# Mutational analysis of a minibinder against the endothelial lipase PLAT domain

The target is the PLAT domain of human endothelial lipase.

Target sequence: YHYQMKIHVFSYKNMGEIEPTFYVTLYGTNADSQTLPLEIVERIEQNATNTFLVYTEEDLGDLLKIQLTWEGASQSWYNLWKEFRSYLSQPRNPGRELNIRRIRVKSGETQRKLTFCTEDPENTSISPGRELWFRK

Starting binder sequence: GMAQVMAVVRDPSISLSDKKVYLMRTIAFLRHNEGDSPEGRRMIRRAQRMANRVVARIREAAARAAQ

The two are predicted to dock like this:
């Protein structure tokens, strides 16, 4: 099963040169997806819609909500472990953030389109190590 | 390596939520750095199975709390 996900990034501050890696979990009426890395087709652009392709092994049914997390990919096994130890000691490292207002999803099988907005309209920001929930 | 991943998953002092975080980061690391090789793909499948089990346990706990 495949989905086209369009993520509108309204990001401003402290983005830097590092390309973020997003992880999504899709929640459906029939099943939930695995937590999937979004492969960047092109660089993330500010004030633009960024398009991703997502594949699931199972039919999820109708999508209900989406969890999005943001994490930069570690460059080595050592850095992966080191960053996790830091995470356990300090749950967040402030500074960098993206603002994401909505996610639009099109099912490749049914051609159905759904728009998901942040669970809290006042909270559109995502920082490394944090999650953001999107509902219809 | 994968031995450290297994040590984290088996550690009872680490929460299910924190185990999920580590497994998700491990999968991302492997896809980014090792995704081209048969060995890398095997490690990804193994980590994904562990993550699915952790997620299932989290969902079961949440379902009981909702009762």

All structures and binding effects described here are predicted by computation, and none has been measured.

## Step 1: A28V, N52D, A56P

The starting design is the first template, meaning the best design so far. Its A28, in helix 2, grazes target Y23, while its N52 and A56, in helix 3, make no consistent contact. With these mutations in place, the binder is predicted to underperform the template, and they are dropped. No reliable binding arrangement emerges. Proline may disrupt helix 3, although its effect is not isolated.

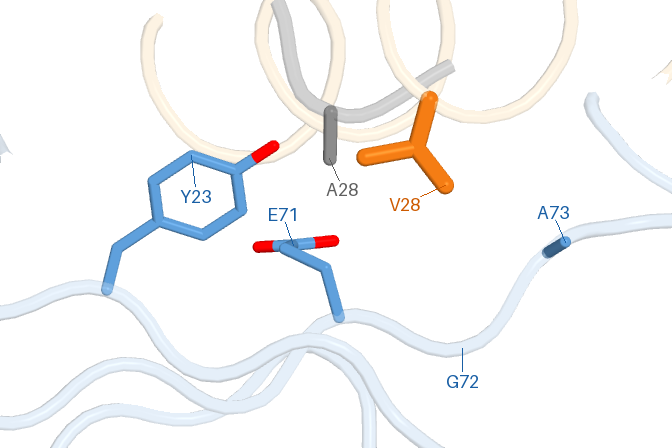
A28V beside target Y23, E71, G72 and A73, with the old side chain in gray, the new one in orange and target residues in blue. The close-ups each come from a single predicted structure, whose polar contacts are dashed; only those that persist from model to model count as bonds in the text.

## Step 2: F29M

Binder F29, in helix 2, lies against target S74, S76, W77 and L80. Predicted binding strength for the F29M variant is higher than for the template, which it replaces. Methionine keeps these contacts except L80. Elsewhere, hydrogen bonds form from binder K20 to target Q67, from the binder's M24 backbone to target Y23, and from binder R31 to the target's L38 backbone. A flexible side chain may let the helix settle more favorably.

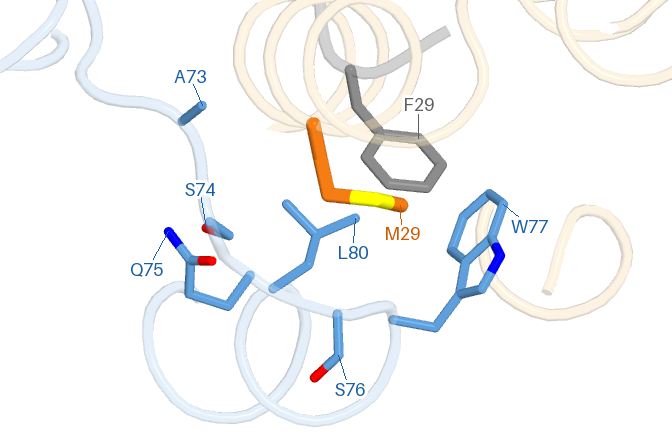
F29M with target A73, S74, Q75, S76, W77 and L80.

## Step 3: N33L

Binder N33, at the end of helix 2, hydrogen-bonds to the backbone of target S74 and Q75. For the N33L variant, the interface is predicted to bind worse, so N33 stays. Leucine rests against target Q75, and binder R31 loses its bond to target L38. The exposed backbone of this target loop probably prefers a polar partner.

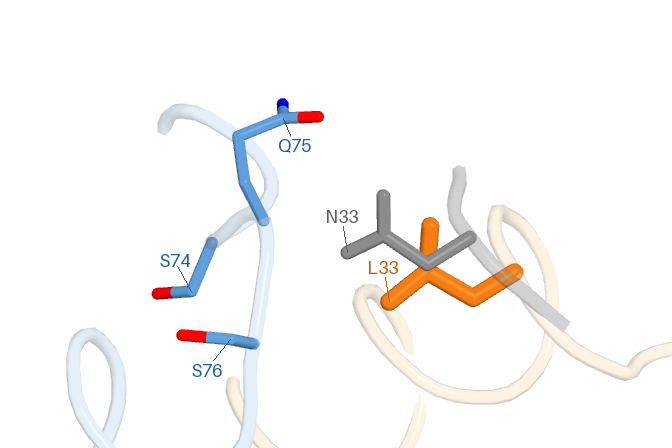
N33L with target S74, Q75 and S76.

## Step 4: D18E, A28I, M29Y

In binder helix 2, D18 hydrogen-bonds to target Y87 and touches L88, A28 bonds through its backbone to target Y23, and M29 meets target S74, S76 and W77. With these mutations, the binder is expected to underperform the template, which is retained. Binder E18 touches target F84 and L88 but loses Y87. Binder I28 contacts target Y23, E71 and A73, and binder Y29 keeps methionine's partners. The lost hydrogen bonds may explain the decline, but no single mutation can be blamed.

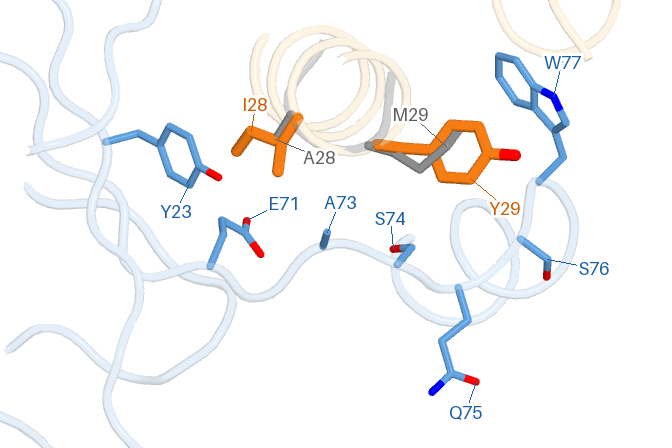
M29Y and A28I near target Y23, E71, S74 and W77, with the old binder overlaid on the new pose.

## Step 5: A28T, M29F, H32K

Binder A28 bonds to target Y23, binder M29 contacts target S74, S76 and W77, and binder H32, a turn further along, touches target A73. Computed binding strength for this variant is lower than for the template, and it is set aside. Binder T28 has no stable partner, F29 reaches target L80 again, and K32 bonds to the target's G72 backbone. The binder shifts, taking its M2 and V5 off target W77, which may outweigh the new contacts.

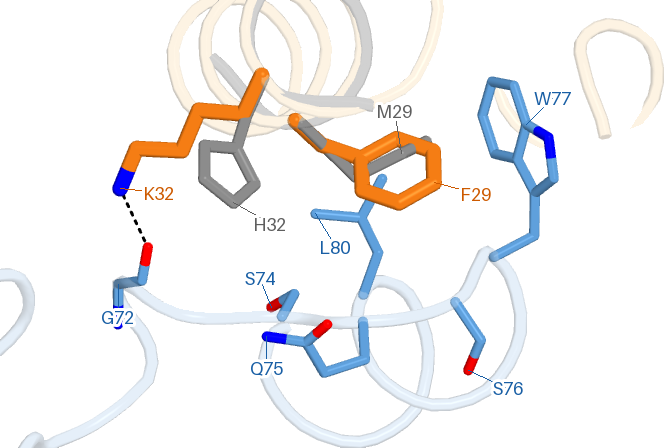
M29F and H32K near target G72, S74, W77 and L80, with the old binder overlaid on the new pose.

## Step 6: R25K, M29Y, R59E

Binder R25, in helix 2, forms a salt bridge with target E71 and lies against Y87. Binder M29 meets target S74, S76 and W77, while binder R59, in helix 3, touches target D32 and bonds to the S33 backbone. For this variant, the modelled interface binds far worse, and the template stands. The binder cannot be placed with confidence. Glutamate may be repelled by target D32, and lysine may replace arginine poorly, but these effects are not separated.

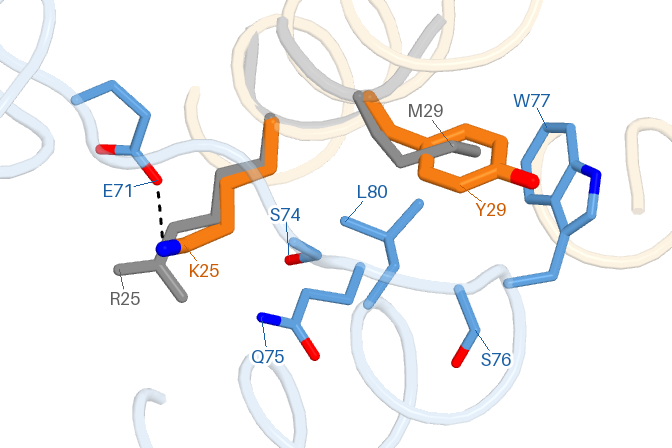
M29Y and R25K near target E71, S74, W77 and L80, with the old binder overlaid on the new pose.

## Step 7: R25K

Binder R25, the partner of target E71 and Y87, now changes alone. With R25K in place, the binder is predicted to underperform the template, so arginine stays. Lysine still touches target E71, with a backbone hydrogen bond, but loses the salt bridge and the Y87 contact. Positive charge alone appears insufficient. Arginine's longer reach and flat guanidinium group probably let it engage the acid and the aromatic ring together.

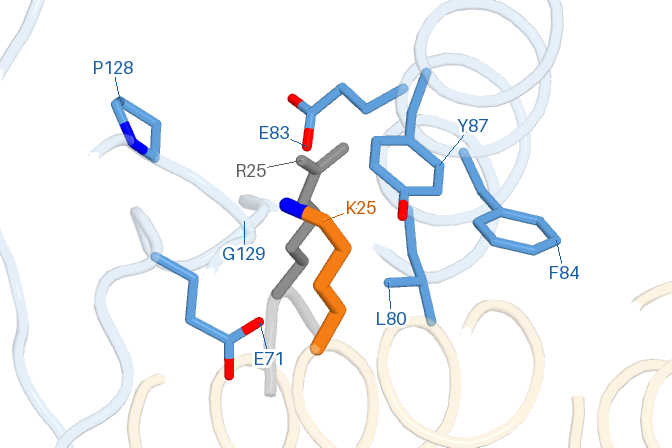
R25K with target E71, F84, Y87 and neighboring residues.

## Step 8: I14W

Binder I14, in the loop between helices 1 and 2, rests against target F84. Predicted binding strength for the I14W variant is far lower than for the template, and the mutation is discarded. The complex is too uncertain to assign contacts. Tryptophan is also hydrophobic, so its bulk and shape are the likelier problem.

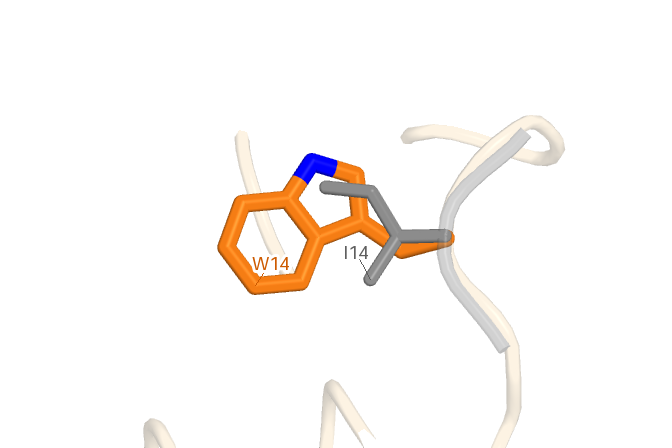
I14W with the old binder overlaid on the new pose and no target residue near enough to draw.

## Step 9: Q48N

Binder Q48, in helix 3, bonds to the backbone of target T35 and touches P37. For the Q48N variant, the interface is predicted to bind about as well as before, and the template is unchanged. The shorter amide only brushes target D32. The binder shifts, and its K20 exchanges a hydrogen bond to target Q67 for a salt bridge with target E119. Either the glutamine contacts matter little or the rearrangement compensates.

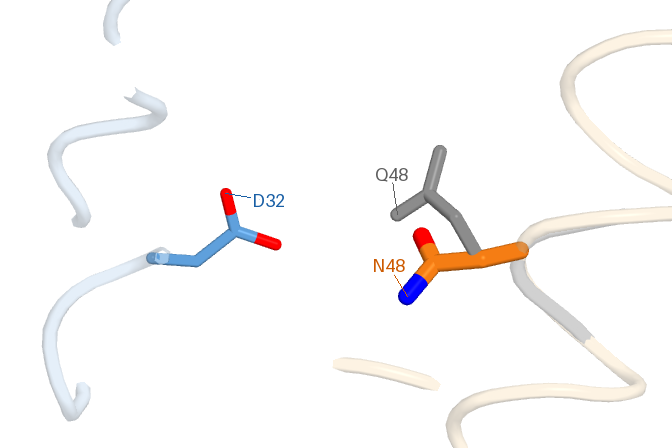
Q48N near target D32, with the old binder overlaid on the new pose.

## Step 10: M2F, D18S, R31V

Binder M2, in helix 1, touches target W77. In binder helix 2, D18 engages target Y87 and L88, and R31 bonds to the target's L38 backbone. With these mutations, the binder is expected to fall far short of the template, and none is kept. No dependable pose is found. Shortening polar side chains near both ends of helix 2 may remove its anchors, though the bulkier phenylalanine could also contribute.

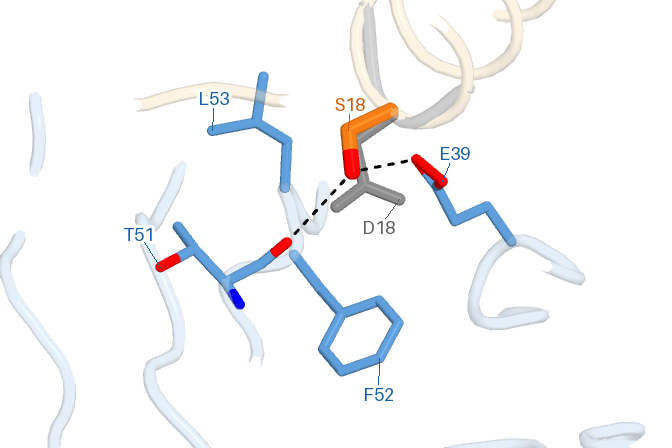
D18S with target E39, T51, F52 and L53, the old binder overlaid on the new pose.

## Step 11: A3G, M24L, A28T

Binder A3, in helix 1, has no regular contact. Binder M24 and A28 both bond through their backbones to target Y23, and M24 also lies against target Y23 and T35. Computed binding strength for this variant is higher than for the template, and all three mutations are carried forward.

Binder L24 preserves methionine's contacts, and G3 remains without a partner. Binder T28 adds a side-chain hydrogen bond to target Y23 and fits against E71, G72 and A73, while binder I27 gains contact with target Y23. A small hydroxyl-bearing residue plausibly suits this site. However, threonine finds no stable partner in step 5, so its value may depend on the accompanying mutations, and the credit belongs to the set.

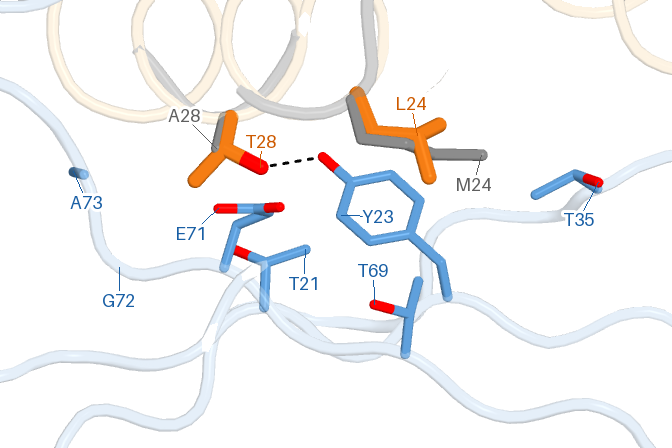
A28T and M24L with target Y23, T35, E71, G72 and A73.

## Step 12: Q4L, R25N, L30Y

Binder Q4, in helix 1, touches target W81. In binder helix 2, R25 engages target E71 and Y87, and L30 lies against target W77. For this variant, the modelled interface binds far worse, and the template is retained. The new contacts cannot be determined. Short, neutral asparagine cannot form the salt bridge, which is a plausible cause, although the changes beside the target tryptophans may add to the loss.

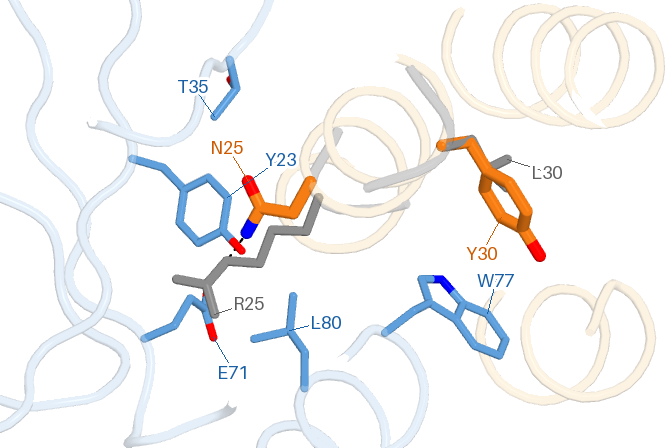
R25N and L30Y with target Y23, T35, E71, W77 and L80, the old binder overlaid on the new pose.

## Step 13: M29Y

Binder M29 sits against target S74, S76 and W77, where a loop leads into a helix. With M29Y in place, the binder is predicted to outperform the template and takes its place. Tyrosine contacts target Q75, S76 and W77, while a few contacts lapse, including that of binder T26 with target L80. Its ring may suit the tryptophan while its hydroxyl tolerates the polar loop. The same mutation belongs to losing combinations in steps 4 and 6, where its companions or the earlier template may mask a benefit.

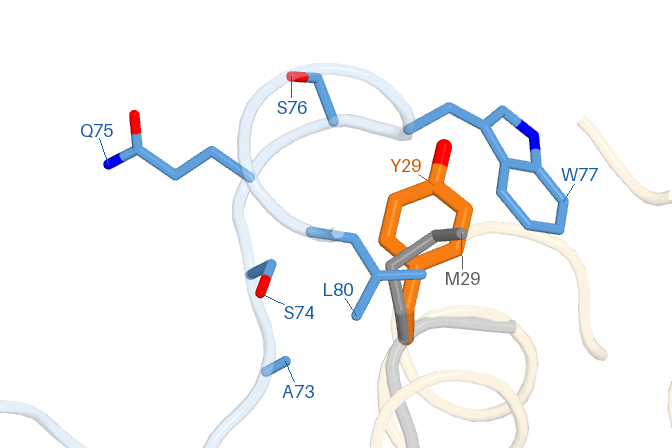
M29Y with target A73, S74, Q75, S76, W77 and L80.

## Step 14: Q4L, V21I, R25K

Binder Q4 touches target W81, binder V21 in helix 2 meets target Y87 and G129, and binder R25 engages target E71 and Y87. Predicted binding strength for this variant is far lower than for the template, and it is rejected. Binder L4 and I21 keep their predecessors' partners. Binder K25 retains the salt bridge this time but again misses target Y87. That recurring loss suggests the ring contact matters, although the contacts do not explain the size of the drop.

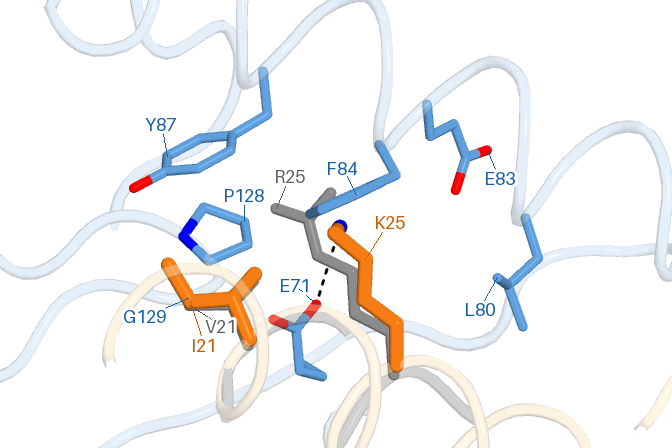
R25K and V21I with target E71, F84, Y87 and G129.

## Step 15: L24M, T28A, Y29F

Binder L24 contacts target Y23 and T35, binder T28 engages target Y23 and E71 through A73, and binder Y29 meets target Q75 through W77. For this variant, the interface is expected to bind far worse, so the template stands. Binder M24 matches leucine's contacts, A28 keeps only its backbone bond, and F29 adds target S74 and L80. The loss of both hydroxyl groups and of threonine's packing may be responsible. This variant is the starting design plus A3G, so glycine alone is unlikely to account for the earlier gains.

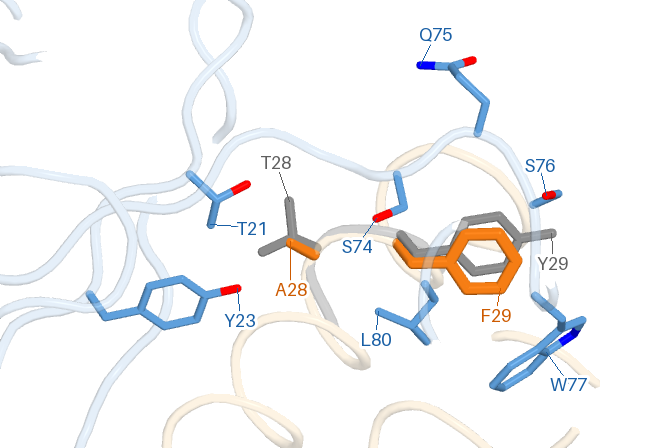
Y29F and T28A with target Y23, S74, Q75, S76, W77 and L80.

## Step 16: H32K

Binder H32 bonds to the backbone of target E19 and touches I40 and A73. With H32K in place, the binder is predicted to underperform the template, and histidine stays. Lysine keeps target E19 and A73 but loses I40, and binder I27 and T28 each give up a contact with target Y23. The compact ring probably fills this site better than a flexible chain.

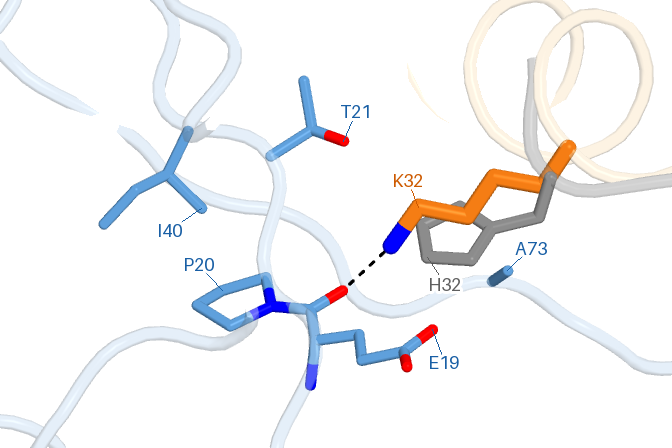
H32K with target E19, P20, T21, I40 and A73.

## Step 17: R59S

Binder R59 lies against target D32 and bonds to the S33 backbone. Computed binding strength for the R59S variant is about level with the template, which remains in use. Serine makes no lasting contact, suggesting that these helix 3 interactions add little. Binder R25 also loses target Y87 while binder D18 gains packing against it, so that arginine contact is apparently not always required.

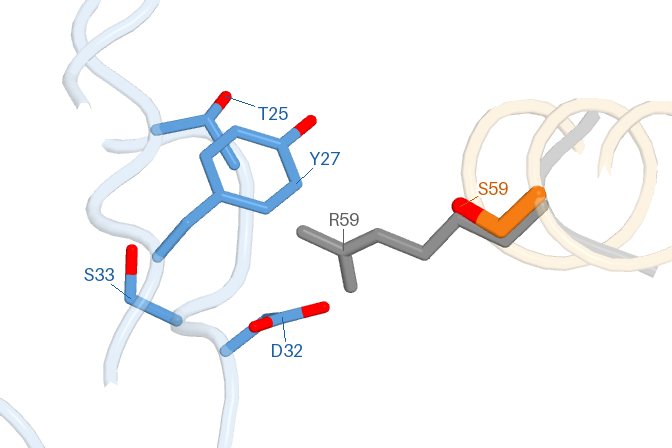
R59S with target T25, Y27, D32 and S33.

## Step 18: M2Y, Y29I, E34I

Binder M2 and Y29 both contact target W77, with Y29 also meeting target Q75 and S76. Binder E34, in the loop after helix 2, only skims the same tryptophan. For this variant, the modelled interface binds far worse, and the mutations are dropped. No well-defined complex results. Changing several neighbors of target W77 at once may spoil the fit around it, but their individual roles are unresolved.

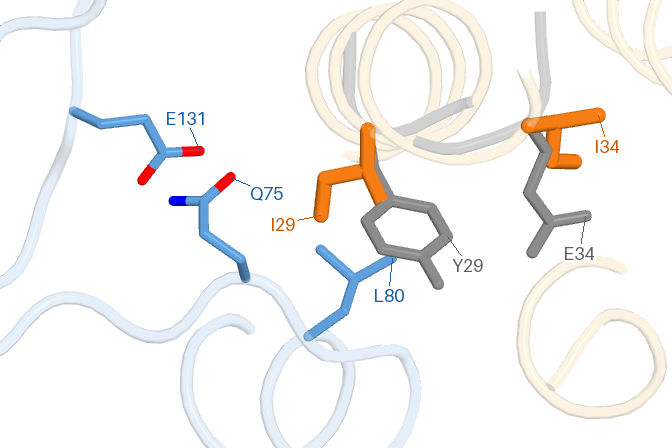
Y29I and E34I with target Q75, L80 and E131, the old binder overlaid on the new pose.

## Step 19: R59M

The template's R59 still contacts target D32 and the S33 backbone. With R59M in place, the binder is predicted to underperform the template by a wide margin, so arginine is kept. Methionine touches target D32 without the hydrogen bond. Binder K20 loses its salt bridge to target E131, and binder L24 leaves target T35. Because serine is tolerated, the missing bond at position 59 cannot explain the result. A hydrophobic chain may be unfavorable beside this polar loop, though the cause is uncertain.

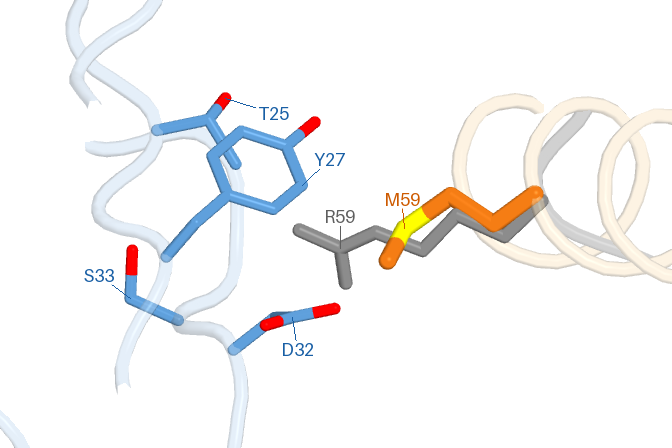
R59M with target T25, Y27, D32 and S33.

## Resulting design

The best design is the template from step 13. It carries A3G, M24L, A28T and F29Y relative to the starting binder and is predicted to bind far better.

Final binder sequence: GMGQVMAVVRDPSISLSDKKVYLLRTITYLRHNEGDSPEGRRMIRRAQRMANRVVARIREAAARAAQ

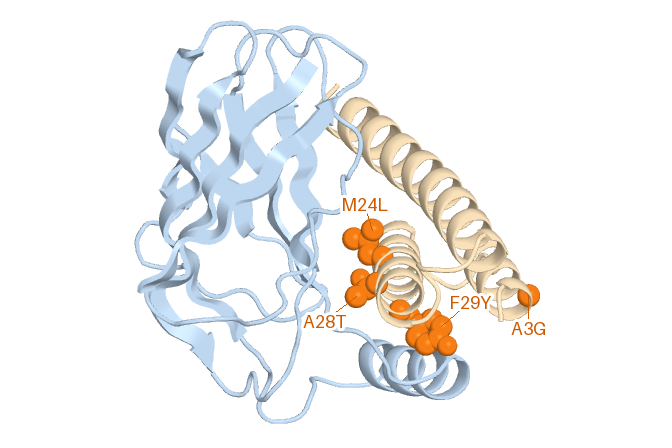
The final complex, with the target in pale blue, the binder in pale orange and side chains that differ from the start as orange spheres.

## What the target wants from a binder

The predictions favor an interface carried by binder helix 2. Position 25 prefers arginine beside target E71 and Y87, and every variant with lysine or asparagine there fares worse. Position 29 does best with tyrosine against target Q75, S76 and W77, as single mutations favor methionine over phenylalanine and, later, tyrosine over methionine. Binder L24 and T28, introduced together with G3, offer target Y23 hydrophobic packing and a small polar partner. Histidine is preferred to lysine at binder position 32, and hydrogen-bonding asparagine to leucine at 33.

Around this core, binder M2, Q4, V5, V8, I14, Y22, T26 and L30 cover target W77, L80, W81 and F84 with largely hydrophobic packing. Binder D18, K20 and R31 supply polar contacts, although none is tested alone. Helix 3 is partly tolerant, accepting asparagine at 48 and serine at 59.

The predictions argue against tryptophan at binder position 14 and methionine at 59. Less directly, they also disfavor proline within helix 3, an acidic residue facing target D32, and replacing several side chains around target W77 at once.